The surface this nanobody covers is a mostly helical patch on a stress-response A/B barrel domain-containing protein from Bacteroidota. Every structure and binding effect described here is a prediction, with no measurement behind it.

Target sequence: MIHHIVMFKLSDTENRALKEHNKRELKKRLEALPPKIDVIRSMEVGINVKESPRAFDVVLVSTFDNLDDLETYRVHPAHQEVVSYVGQIREQTASVDYEM

Starting nanobody: QVQLQESGGGLVQAGGSLRLSCAASRSLSSIGAINWYRQPPGMQRELVATILWNGKTYYADSVKGRFTISRDRARNTVYLQMNSLKPEDTGVYYCNALPRRYGEDPFPHYWGQGTQVTVSS

The two are predicted to dock like this:
Amino acid sequence: MIHHIVMFKLSDTENRALKEHNKRELKKRLEALPPKIDVIRSMEVGINVKESPRAFDVVLVSTFDNLDDLETYRVHPAHQEVVSYVGQIREQTASVDYEM
Amino acid sequence: QVQLQESGGGLVQAGGSLRLSCAASRSLSSIGAINWYRQPPGMQRELVATILWNGKTYYADSVKGRFTISRDRARNTVYLQMNSLKPEDTGVYYCNALPRRYGEDPFPHYWGQGTQVTVSS
């Protein structure tokens, strides 16, 4: 079982409503993936509720059977649409992939 | 680095067929996905078809049953067979590659220069 964890820090904007919209839109797009990508075993998306200098904005917590399934997910066209959206709104991402 | 060269575009009557080719500069085994996109006149690029490193394929609803993506691993070439062409299939078709097991976001995509497909009524 592979655990795929990604944290997203979204670009700051003068428009706080836009940043909150972007967090919800990212969550919506990520949550639309499991019906389209059959290798996803589980997926949870959280929006950070505690502001701090080190905090990120959105977290993805997902699982896959093996690394080949994770690669299938990564290159899947539905996922690539989300990656394109993320590229427009993110400042930084960080990830960990671990086996349990 | 992946260099991609498209060919096979042209002018064709509605109902006709074309086969597009996308020659890759490196082994297809090192590429996670090859995609065909098209850009209709005055519109944004849209995904048409995908073939993954493991041979699995995906199609846009608008082309299912008419288009077939395939590959020739010996020639490092991916094909798009386009049958029953319609005027709405007109556009510039681009080949796009996503390397297998490349690093994190943003994922690097490599693009060809495009080939024009024009379907006349």
């Amino acid at each position: 079982m592979i655990h795929h964890i990604v944290m997203f820090k979204l670009s700051d904007t003068e428009n706080r409503a836009l940043k909150e919209h972007n967090k919800r839109e990212l969550k919506k797009r990520l949550e639309a993936l499991p019906p389209k990508i059959d290798v996803i075993r589980s997926m949870e998306v959280g929006i950070n509720v505690k502001e701090s200098p080190r905090a990120f904005d959105v977290v993805l917590v997902s699982t896959f059977d093996n690394l080949d399934d994770l690669e299938t997910y990564r290159v899947h066209p539905a996922h690539q649409e989300v990656v394109s959206y993320v590229g427009q709104i993110r400042e930084q991402t960080a990830s960990v992939d671990y086996e349990m | 680095q992946v260099q991609l060269q498209e060919s096979g575009g042209g002018l064709v009557q509605a109902g006709g067929s074309l086969r597009l080719s996308c020659a890759a500069s490196r082994s297809l085994s090192s590429i996670g996905a090859i995609n065909w996109y098209r850009q209709p006149p005055g519109m944004q690029r849209e995904l048409v078809a995908t073939i993954l490193w493991n041979g699995k394929t995906y199609y846009a609803d608008s082309v299912k049953g008419r288009f077939t993506i395939s590959r020739d691993r010996a020639r490092n070439t991916v094909y798009l067979q386009m049958n029953s062409l319609k005027p709405e299939d007109t556009g510039v078709y681009y080949c796009n590659a996503l390397p297998r097991r490349y690093g994190e976001d943003p994922f690097p995509h490599y693009w060809g220069q495009g080939t024009q497909v024009t379907v006349s009524s």

Numbering is sequential along each chain, not by an antibody scheme. The patch runs from target D68 to V83, with R90 nearby. Substitutions are always in the binder, and the starting design is the first running best.

The first mutant combines Y58->G in CDR2 with F107->Y in CDR3. Y58 rests on target H76 and P77, and F107 on target R74 and V83. The prediction places the pair far below the running best. No reliable pose emerges. Losing the ring over P77 may be costly, but neither substitution can be blamed separately.

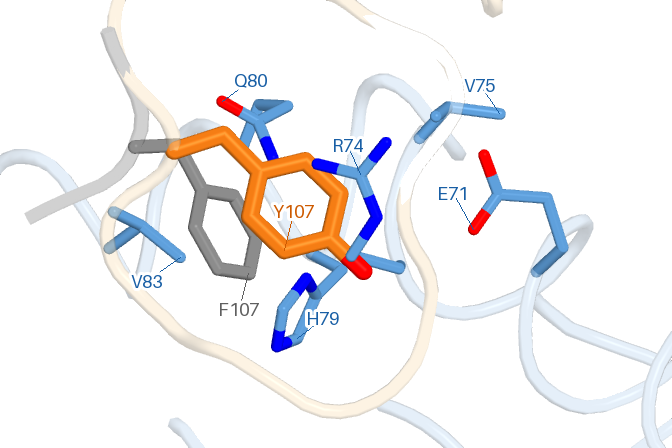
F107->Y overlaid on the earlier pose near target R74, Q80 and V83, with the old side chain gray, the new one orange and target residues blue. Dashes in these pictures mark polar contacts in a single prediction; some don't hold up in repeat predictions, and the text doesn't count them.

Y102->V alters a CDR3 residue that only grazes target R74. Should the binder carry it, predicted affinity holds about steady. Valine grazes R74 too, while binder H109 leaves target Q80. The ring seems to contribute little, and Y102 stays.

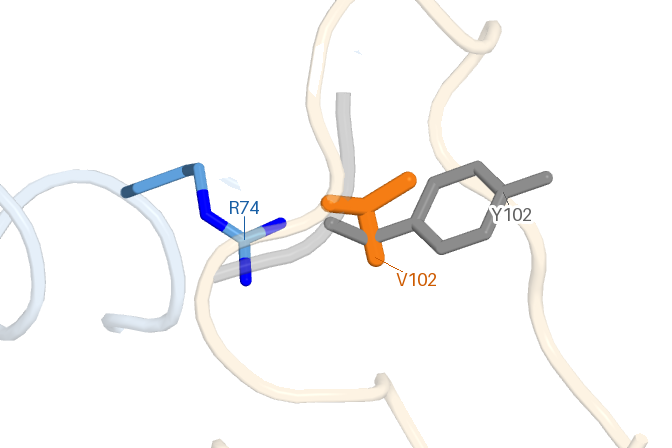
Y102->V beside target R74.

Next is G32->T in CDR1, where glycine lightly brushes target E71 and V75. It hurts predicted binding. The model cannot place this mutant with confidence, perhaps because the loop needs glycine's small size or backbone freedom.

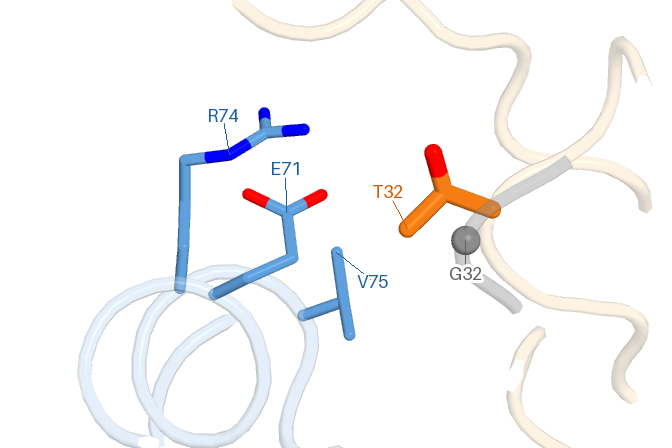
G32->T near target E71, R74 and V75.

Y58->T with F107->M replaces the rings lying on target H76 and P77 and on target R74 and V83. Given both, the model expects diminished binding. The pose is uncertain, so contacts cannot show which substitution matters.

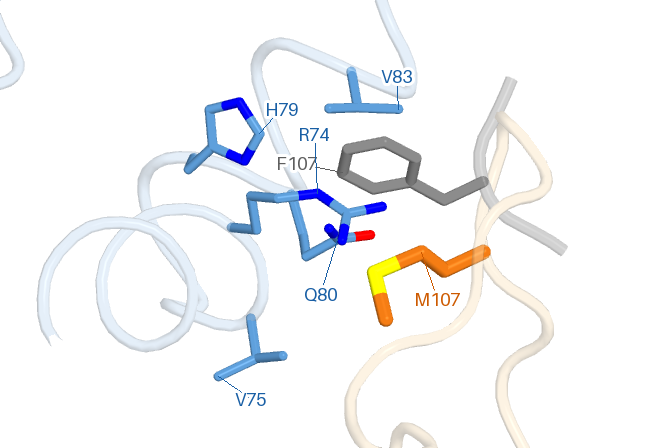
F107->M near target R74, Q80 and V83.

A33->I enlarges a CDR1 side chain seated against target V75. Introduced into the running best, it produces a large predicted loss. No dependable pose results, and a likely reason is that the space beside V75 fits a methyl group but not a branched chain.

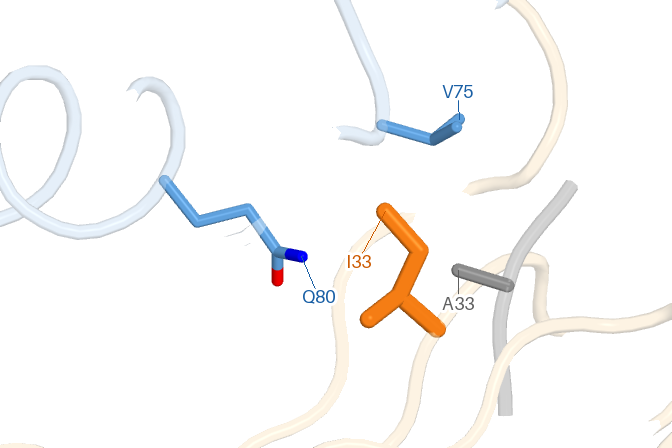
A33->I near target V75 and Q80.

G32->F with A33->S changes both CDR1 residues facing target V75, the glycine also bordering target E71. In this mutant, the modelled interaction is greatly weakened. Its placement is unresolved. Crowding by the ring and a hydroxyl against nonpolar V75 are both plausible causes.

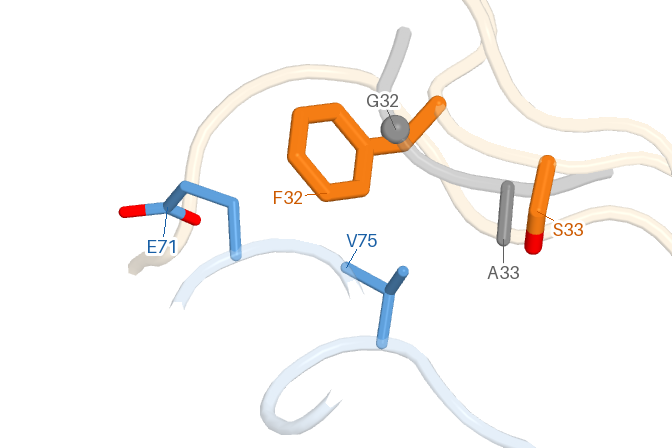
G32->F and A33->S near target E71 and V75.

R101->G removes a CDR3 side chain from a residue that hydrogen-bonds to target E71 through the backbone. The prediction puts it above the running best. That bond survives, and binder W53 gains packing on target T72 and V75. Glycine may let the loops settle closer, while also removing a positive charge near target R74. G101 is carried forward.

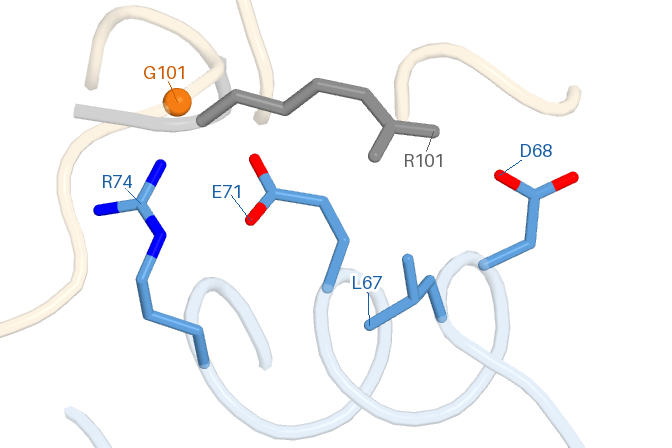
R101->G near target D68, E71 and R74.

W53->F shrinks the CDR2 ring covering target D68, E71, T72 and V75. With it, affinity is expected to rise. Phenylalanine covers the same residues, though binder R100 stops packing on E71. The smaller ring may sit more comfortably, but the contacts do not explain the gain. F53 is kept.

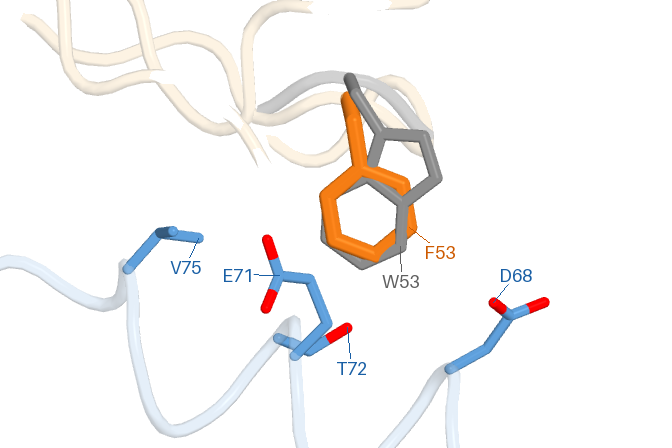
W53->F against target D68, E71, T72 and V75.

Consider G32->F with F107->W, at the glycine bordering target E71 and V75 and the ring now resting on target V83. The pair badly hurts predicted binding. No trustworthy pose is found. The role of W107 is unknown, but every mutant that replaces G32 fares worse, consistent with little room there.

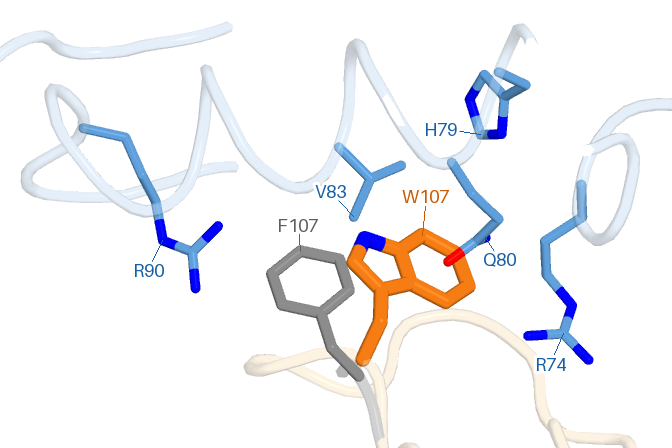
F107->W overlaid on the earlier pose near target R74, V83 and R90.

E104->S removes a CDR3 charge that has no stable contact with the target. The model expects essentially unaltered binding. Serine finds no lasting partner either, which probably explains the indifference, and the running best is unchanged.

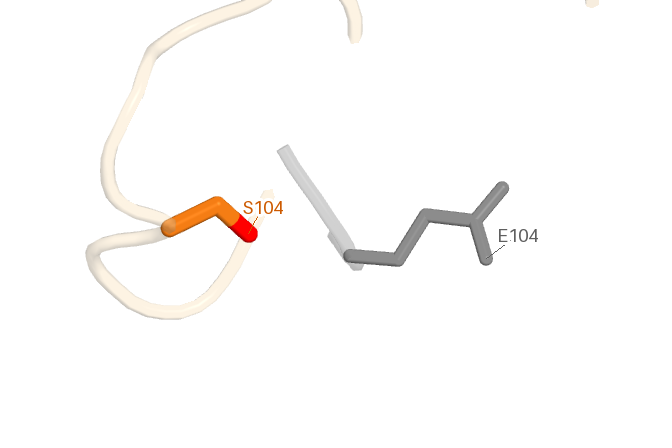
E104->S with the old binder overlaid on the new pose and no target residue close enough to draw.

F107->G takes away the CDR3 ring on target V83. It produces no clear change in predicted binding. Glycine merely skims target R74, so the ring appears dispensable here. This makes Y58 the likelier suspect in the earlier Y58 and F107 pairs, without proving it. F107 remains.

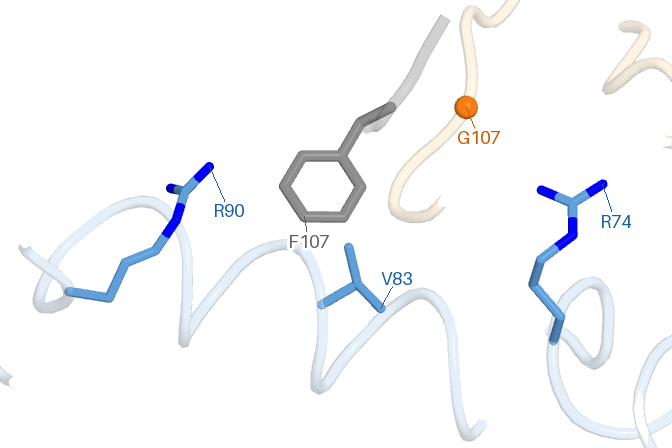
F107->G near target R74, V83 and R90.

Y58->R with L98->V alters the ring on target H76 and P77 and a CDR3 leucine on target V75 and Q80. The computed interaction is much weaker. R58 forms a salt bridge with target D38 and hydrogen-bonds to H76, but leaves P77. V98 keeps the leucine's partners, and binder R100 and H109 regain packing, yet binder L52 and F53 both lose V75. The new polar contacts apparently cannot repay the lost nonpolar cover, whichever substitution is responsible.

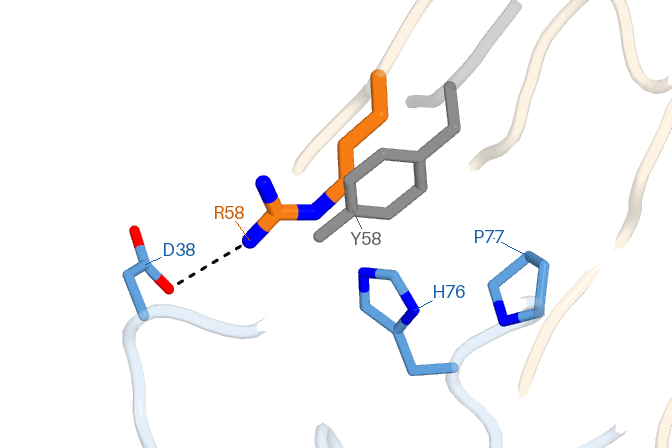
Y58->R near target D38, H76 and P77.

N54->L replaces a CDR2 amide that hydrogen-bonds to target T72. The prediction ranks it below the running best. Leucine makes only glancing contact with target D68 and T72, and its inability to bond to the threonine probably accounts for the drop.

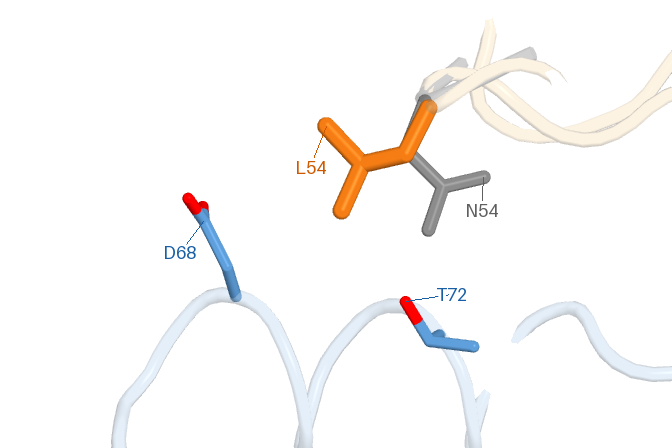
N54->L near target D68 and T72.

T50->I with P99->W changes a CDR2 residue against target P77 and a CDR3 residue with a backbone hydrogen bond to target R74. Should the binder carry both, predicted affinity falls sharply. The pose becomes uncertain. Added bulk at either site, or loss of proline's hold on the loop's shape, could be the cause.

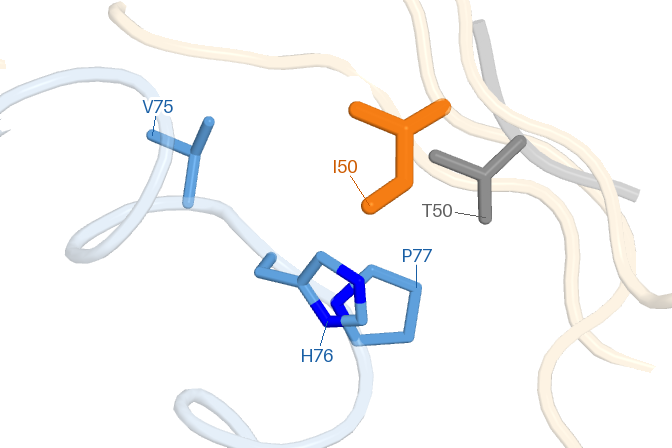
T50->I near target V75, H76 and P77.

Now take L52->I in CDR2 with L98->I in CDR3. Both leucines touch target V75, and L98 also meets target Q80. Together the substitutions help predicted binding. I52 adds target T72, I98 keeps both partners, and binder R100 returns to target E71, although binder F53 leaves V75. Shifting the branch point may improve the fit without adding bulk. Both are carried forward, with the credit undivided.

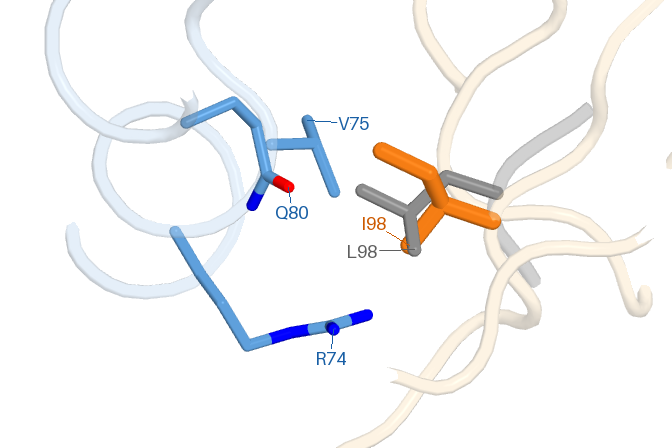
L98->I near target R74, V75 and Q80.

F53->L with G101->A alters the ring on target D68, E71 and T72 and the glycine whose backbone now bonds to target E71 and R74. The model expects greatly diminished binding. L53 has no stable contact, and A101 leans on R74 without those bonds. Binder I52 also loses T72, and binder R100 loses E71. Either the missing ring or the added methyl could unseat this edge.

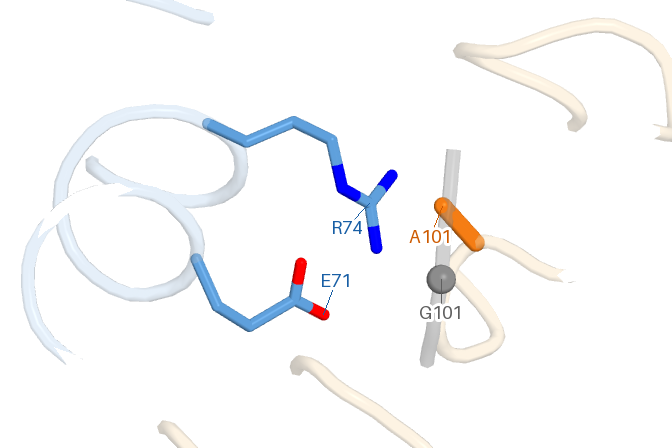
G101->A near target E71 and R74.

E104->S with P106->A changes two CDR3 residues, the glutamate without a steady partner and the proline just reaching target R90. Introduced into the running best, they produce a predicted gain. S104 packs on target R74 and makes a backbone hydrogen bond to target H79, while A106 brushes target V83 and R90. Binder N35 replaces H109 in bonding to target Q80. Binder R100 trades packing for a salt bridge with target E71, and G101 loses its bond to R74. Since E104->S alone was neutral on an earlier background, removing proline may let the loop bring serine in, though P106->A is never tested alone. Both are kept.

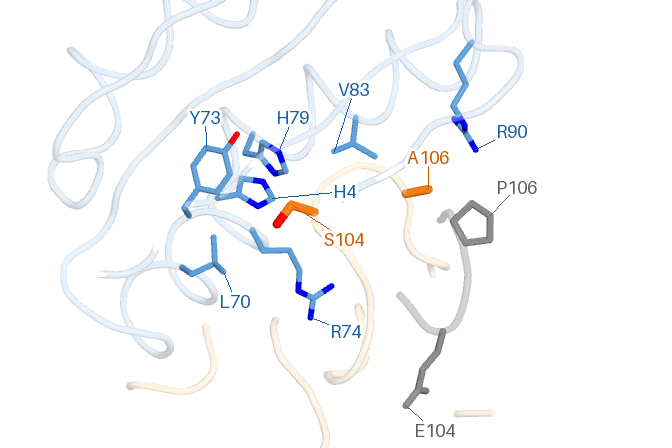
E104->S and P106->A, with the old binder overlaid on the new pose, near target R74, H79, V83 and R90.

The best design overall carries L52->I, W53->F, L98->I, R101->G, E104->S and P106->A. Its predicted binding is far better than the start's, and its interface is modelled with confidence.

Final nanobody: QVQLQESGGGLVQAGGSLRLSCAASRSLSSIGAINWYRQPPGMQRELVATIIFNGKTYYADSVKGRFTISRDRARNTVYLQMNSLKPEDTGVYYCNAIPRGYGSDAFPHYWGQGTQVTVSS

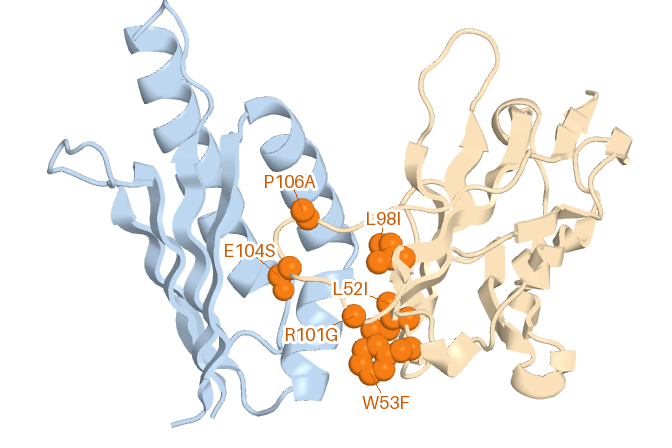
The final complex, with the target pale blue, the binder pale orange and side chains that differ from the start as orange spheres.

Against this target, the predictions favor close nonpolar cover of V75 and P77. Binder A33 and I52 meet V75, beside a glycine at 32, while binder L47, T50 and Y58 cover P77. The target's D68, E71 and T72 suit phenylalanine at binder position 53, with a polar N54 bonding to T72. Binder I98 and N35 engage target Q80.

In CDR3, the predictions favor small residues at 101 and, as a pair, at 104 and 106. Backbone bonds from binder P99, Y102 and S104 hold target R74 and H79, while binder R100 pairs with target E71 and binder D105 bonds to target T93. The rings at binder 102 and 107 appear optional. The predictions argue against bulk at 32 or 33, a nonpolar residue at 54 and, on evidence from paired substitutions only, giving up the ring at 53 or 58.